# Tuning a minibinder against Gp15

The target was the viral protein Gp15: MSKSPFKLNPAPTFPATVMVPIAGQDKPVPLDVVFRHYPVDEYQRNMADTYEALQDPDKDAYDVMAESLLYLLADWRVDGGDPLNKENALLLVKNFPRAYGEITKEYTTTLQCLREKN

The starting minibinder was: GMSSVIDFLVTKVQKLMKQLTKLMKELLNADDDDKPEIKKEMRDAKKALKKHAKKLEKHAEEDDDLDDEEKDILENIIDMAETMIVFVKFLVN

Backbone model:
């Protein structure tokens, strides 16, 4: 028997596949991730703070992006089985310039789709 | 390098992204009574950002004199603008 799909205490994570455009390839490449679930207000504030930090000339943009990924992701599946940590998040955002934007857009879009609008 | 039209559009897109970032912080820190006016400003700036980012994308695609590095820079700017537009829509709804 299947359990009810509706849970009063939602799961702390949710999986996604992010399509990342890569230089020299005609089609985006899939990156499987596991997002951390945050309340909407907390996510909104963290991302606003991140955009502010990305525009701060005294801060390293790649470091800001990597820290933001550690906040958003619980896990990922990258070639070679490299674990999600600060060093590897830095490699991702430095080697794949479109990755950060696509990952954050996927998270936001997921939250938008879960909201009903009248 | 880059044409004067592309330079103008890049400057405009970057200024709008800066403006939206300031408005994000203002919105999240504002009293509820002040939020509708801030959201209106954000909707206007988002609309302008979307318009200029689309123009930038079109000019970047049509300019045969751009090298690969210049194209990559422009694509990254356009991607960040599009990502911010999605987030701003989420904030103001």
């Amino acid at each position: 028997m299947s359990k009810s799909p509706f849970k009063l205490n939602p799961a702390p994570t949710f999986p996604a596949t992010v399509m990342v455009p890569i230089a020299g390839q005609d089609k985006p490449v899939p990156l499987d991730v596991v997002f951390r679930h945050y309340p909407v207000d907390e996510y909104q504030r963290n991302m606003a703070d991140t955009y502010e930090a990305l525009q701060d000339p005294d801060k390293d943009a790649y470091d800001v992006m990597a820290e933001s990924l550690l906040y958003l992701l619980a896990d990922w599946r990258v070639d070679g089985g490299d674990p999600l940590n600060k060093e590897n998040a830095l490699l991702l955002v430095k080697n794949f310039p479109r990755a950060y934007g696509e990952i954050t857009k996927e998270y936001t879009t997921t939250l938008q789709c879960l909201r009903e609008k009248n | 390098g880059m044409s004067s039209v592309i330079d103008f559009l890049v400057t405009k897109v970057q200024k709008l992204m800066k403006q939206l970032t300031k408005l994000m912080k203002e919105l999240l820190n504002a009293d509820d009574d002040d939020k509708p006016e801030i959201k209106k400003e954000m909707r206007d700036a988002k609309k302008a950002l979307k318009k200029h980012a689309k123009k930038l994308e079109k000019h970047a695609e049509e300019d045969d004199d751009l090298d690969d590095e210049e194209k990559d820079i422009l694509e990254n700017i356009i991607d960040m603008a599009e990502t911010m537009i999605v987030f701003v829509k989420f904030l103001v709804n």

Every structure and binding outcome below was computed from a model, and none was measured.

## The N-terminus and helix 1

The M2->F variant probably bound about as strongly as the starting design, which remained the template, the best design so far. Neither methionine nor phenylalanine made lasting contact with Gp15 from this binder loop.

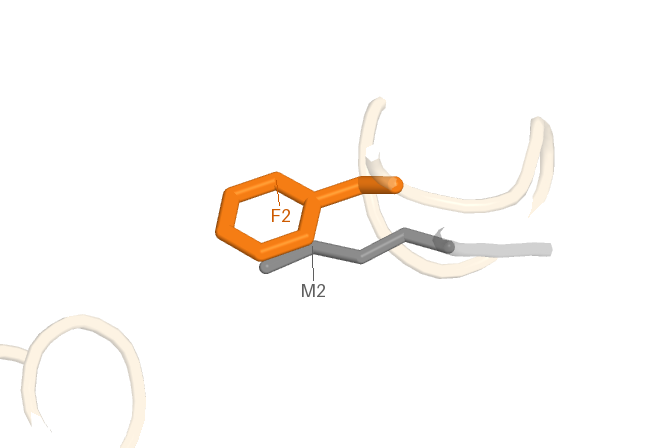
M2->F, with the old side chain gray and the new one orange; target residues, otherwise blue, are too distant to appear. In every panel, a dashed line is a polar contact in that particular model; the text goes by what most predictions agree on, which may be fewer bonds.

Following M24->I, the complex was predicted to be about equally stable. In binder helix 1, methionine had rested against the target's A48 and Y51. Isoleucine kept A48, lost Y51 and added a backbone hydrogen bond to target Q44. Nearby, hydrogen bonds to target R45 disappeared while other contacts formed, so gains and losses may have cancelled.

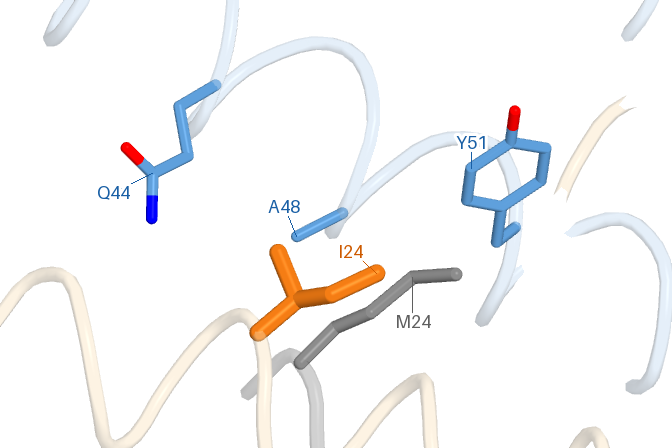
M24->I beside target Q44, A48 and Y51.

## The middle of helix 3

Engineered into the template, T83->W roughly preserved predicted binding. Threonine had touched the target's G101 and K105, hydrogen-bonding to the G101 backbone. Tryptophan gave up that bond and K105 but reached target Y51, M65 and Y100. There was apparently room for a large ring, though no net reward.

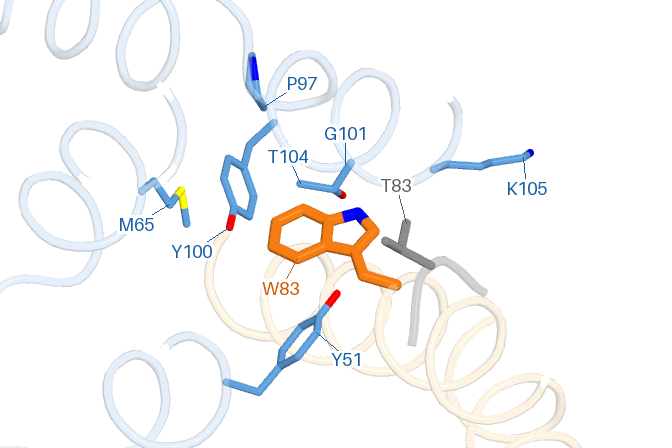
T83->W among target Y51, M65, Y100, G101 and K105.

Binding-wise, the D79->A variant was essentially unchanged in the model. Aspartate had formed a salt bridge with target R98, but sat near the like charge of target E102. Alanine still touched R98 and removed both attraction and repulsion, plausibly an even trade.

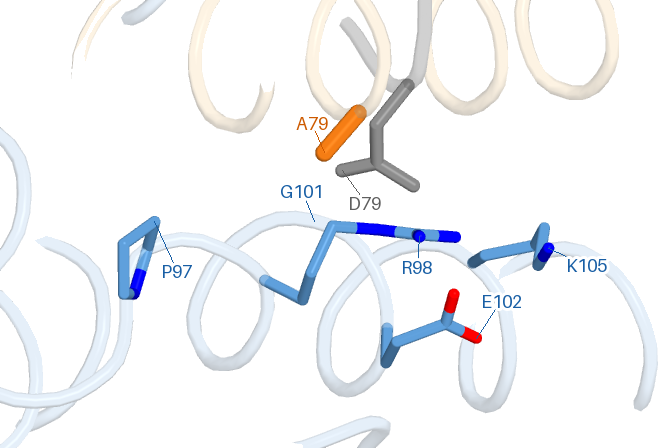
D79->A near target R98, G101 and E102.

## Toward the C-terminus of helix 3

With F90->K in place, the target was predicted to be engaged worse than by the template. The binder's phenylalanine had nestled among target V40, Y43, Q44, T108, L111, Q112 and R115. Of these, lysine kept only T108 and Q112. A flexible, charged chain seemed a poor substitute for a broad nonpolar ring.

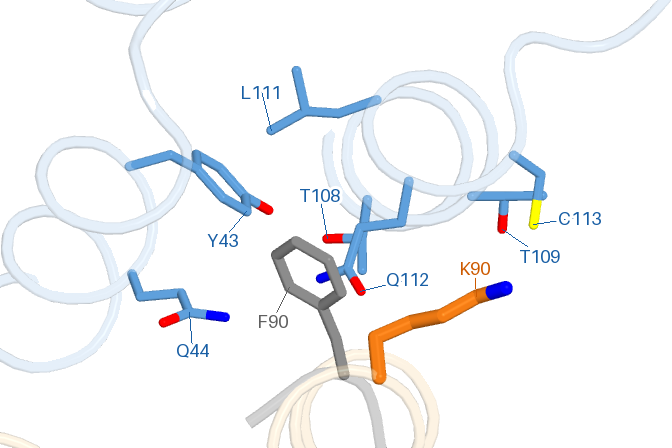
F90->K with target Y43, Q44, T108, L111 and Q112.

Had K89->L been adopted, the model suggested, the target would have been held about as tightly. Although next to F90, the binder's lysine only grazed target Q112, and leucine merely brushed Q112 and R115. The added hydrophobic surface probably had little to bury itself against.

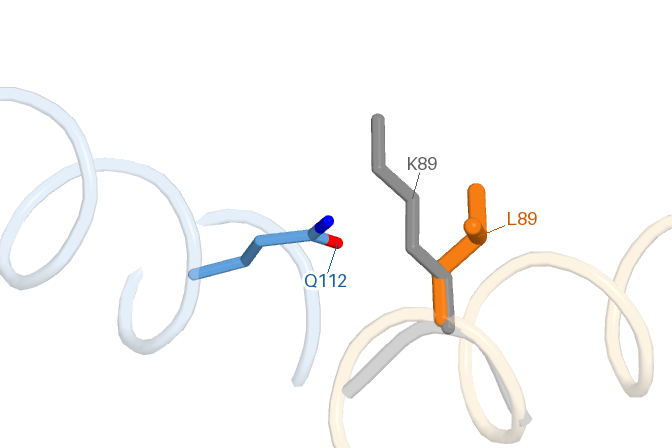
K89->L beside target Q112.

The F90->N variant was expected to bind far less strongly. Asparagine lost all of the ring's contacts and the backbone hydrogen bond to target R115, touching only target L114. Together with the lysine result, this suggested that the site needed nonpolar bulk, which a short amide could not supply.

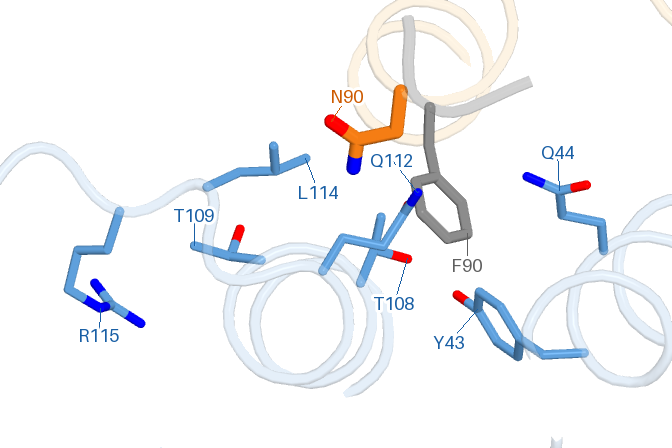
F90->N with target Y43, Q44, T108, L114 and R115.

Following M84->S, the modelled complex was far less stable. The binder's methionine had lain against target Y51, which serine hardly reached. Hydrogen bonds from binder L28 and N29 to target R45 also vanished, but M24->I had lost those without a penalty. The missing nonpolar cover for Y51 was therefore the likelier cause.

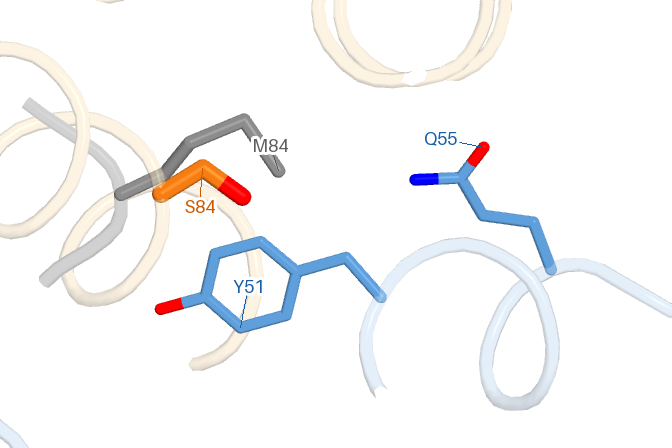
M84->S near target Y51 and Q55.

Built into the template, F87->W sharply loosened predicted binding. Phenylalanine had fitted against the target's Y43, Q44, M47 and Y51. Tryptophan exchanged Y51 for target T108, and binder M24 lost its hold on Y51 too. The larger ring may have disturbed a snug fit.

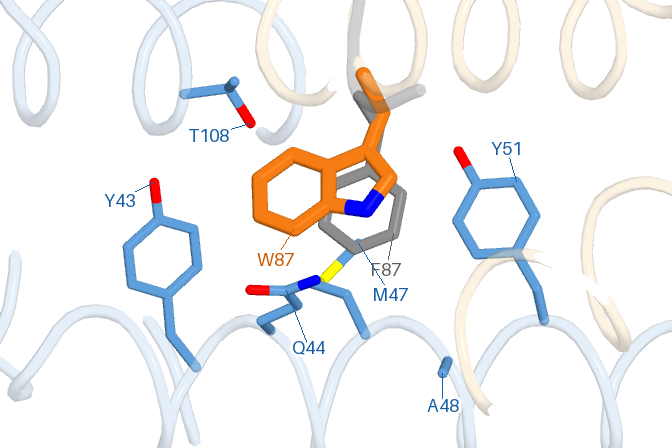
F87->W among target Y43, Q44, M47, Y51 and T108.

In computed binding, the F87->Y variant was about level with the template. Tyrosine retained the target's Y43, M47 and Y51, although it lost Q44 and the hydrogen bonds to target R45 disappeared again. A ring of phenylalanine's size apparently suited this position, with or without a hydroxyl. The starting design was still the template.

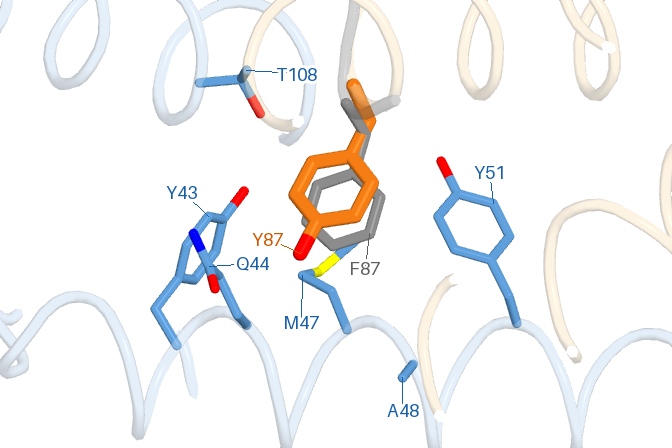
F87->Y among target Y43, Q44, M47 and Y51.

## Polar positions along helix 3

With D72->Q in place, the modelled binder engaged the target better than the template did. Aspartate had had no regular partner on Gp15, whereas glutamine hydrogen-bonded to target Y62 and leaned against target P97. Its longer, neutral side chain probably helped extend the interface. Binder E75 and E82 also picked up target R98, the latter through a salt bridge. This variant became the template.

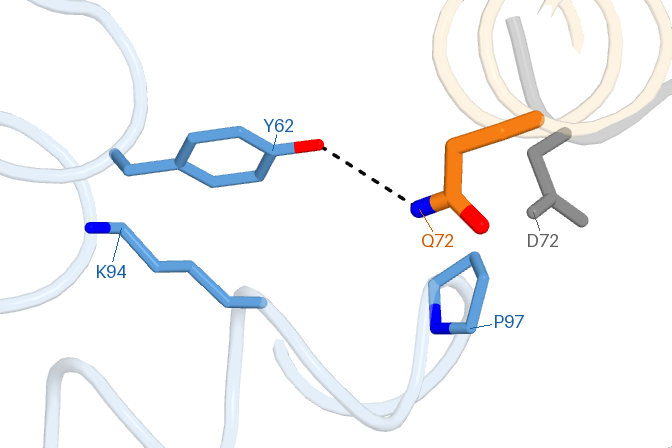
D72->Q near target Y62, K94 and P97, with the old binder laid onto the new pose.

Had K89->Y been added, the predicted grip on the target would have stayed about the same. Tyrosine settled against target Q112, which lysine had only skimmed, and binder E75 gained a salt bridge to target R98. These extra contacts brought no clear benefit, so the binder kept K89.

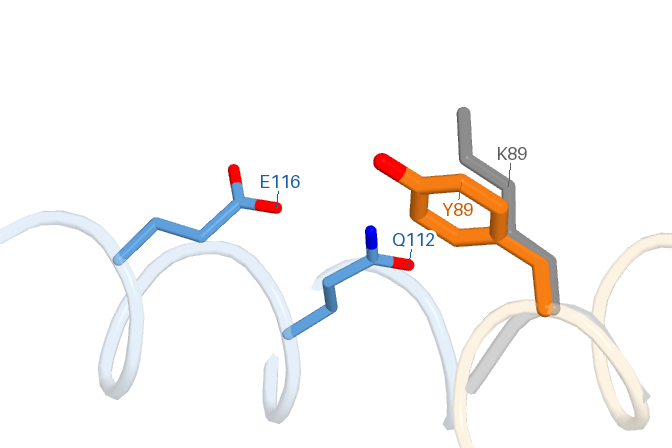
K89->Y beside target Q112 and E116.

The D79->I variant was predicted to bind less strongly and was dropped. In this template, aspartate made a salt bridge to target R98 and a hydrogen bond to the backbone of target G101. Isoleucine lost both, lying instead against target P97 and R98. Alanine had been tolerated earlier, when D79 lacked that hydrogen bond, so the penalty may have reflected either the newer bond's loss or isoleucine's branched bulk.

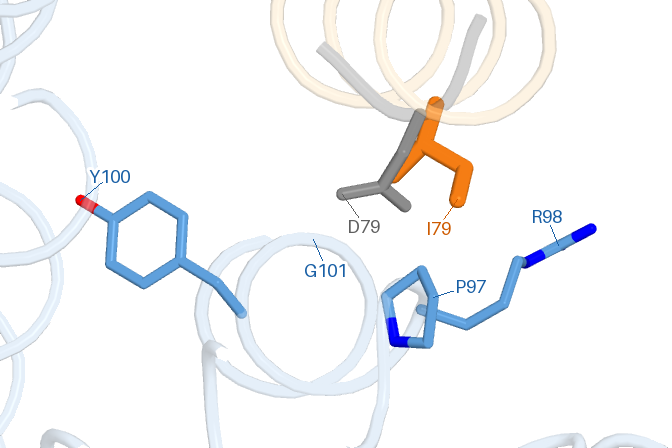
D79->I with target P97, R98, Y100 and G101.

Following T83->S, the complex was computed to be more stable. In this template, threonine had touched target G101 and K105 without hydrogen-bonding to them. Serine kept G101 and formed hydrogen bonds to target Y51 and T104. Binder E75 and E82 also gained salt bridges to target R98 and K105, respectively, although E82 came near the like charge of target E102. Since bulky tryptophan had been tolerated, a better-placed hydroxyl seemed a likelier explanation than relief of crowding. The mutation joined D72->Q in the template.

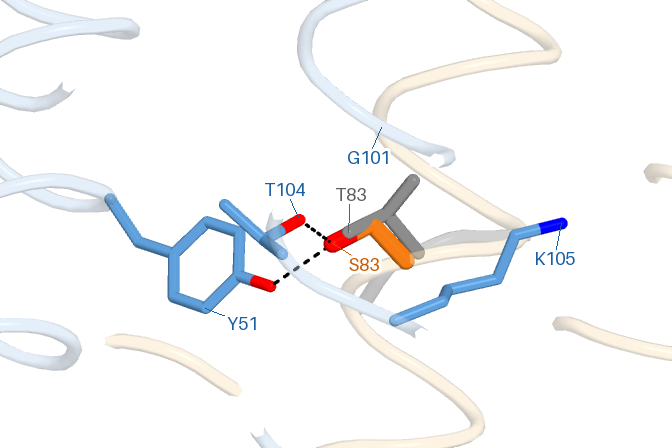
T83->S among target Y51, G101, T104 and K105.

## Back along helix 1

Introduced into this template, M24->E greatly weakened predicted binding. Glutamate scarcely reached the target's A48 and Y51, where methionine had sat closely, and binder M84 and F90 lost backbone hydrogen bonds to target Y51 and R115. Isoleucine had given up Y51 at no clear cost, which pointed to a charge in a nonpolar spot as the probable trouble.

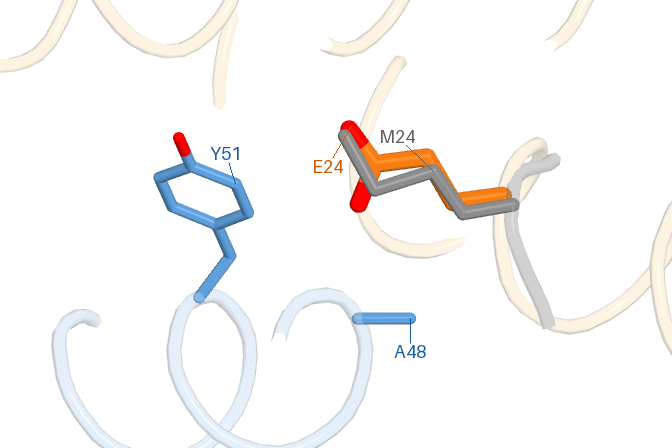
M24->E beside target A48 and Y51.

As for predicted binding, the N29->D variant was about unchanged, and the template stayed as it was. Asparagine's hydrogen bond to target R45 became a salt bridge. The added attraction may have been offset by the cost of drawing a charged group away from water.

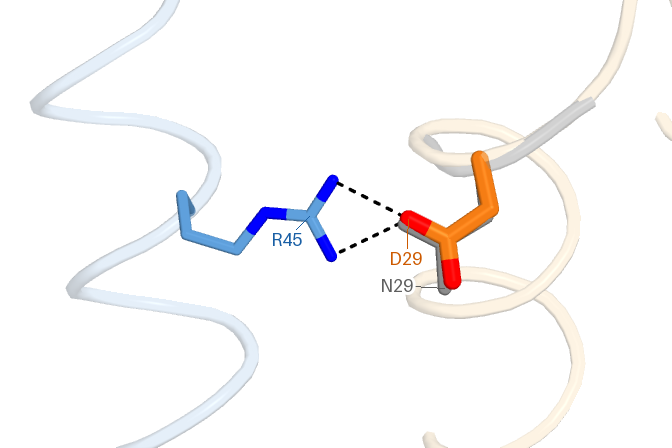
N29->D beside target R45.

## The interface as a whole

The best design carried D72->Q + T83->S and was predicted to bind far better than the start, with a confidently modelled interface.

Its sequence was: GMSSVIDFLVTKVQKLMKQLTKLMKELLNADDDDKPEIKKEMRDAKKALKKHAKKLEKHAEEDDDLDDEEKQILENIIDMAESMIVFVKFLVN

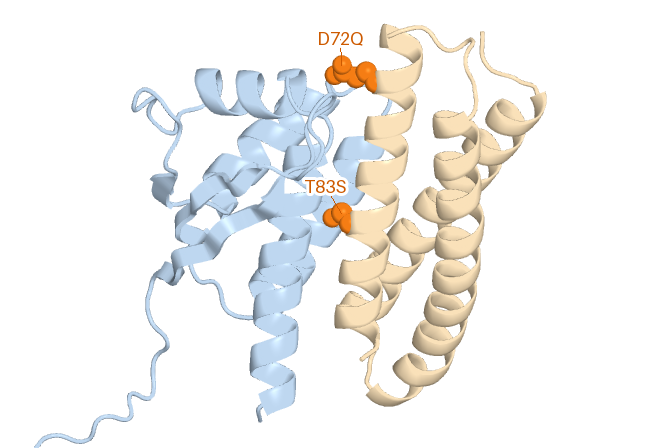
The final complex, with Gp15 pale blue, the binder pale orange and the side chains from D72->Q + T83->S as orange spheres.

The predictions favored a nonpolar core on the binder: methionine at 84 against target Y51, phenylalanine or tyrosine at 87, phenylalanine at 90, and methionine or isoleucine at 24. Beside it, they favored well-placed polar groups, with glutamine at binder position 72 reaching target Y62 and serine at 83 bonding to target Y51 and T104. The binder's acidic E75, D79 and E82 complemented target R98, with E82 also reaching K105.

Binder positions 2, 29 and 89 were indifferent to the mutations tried. The changes to avoid, by these predictions, were charged or small polar residues in the core, tryptophan at 87 and isoleucine at 79.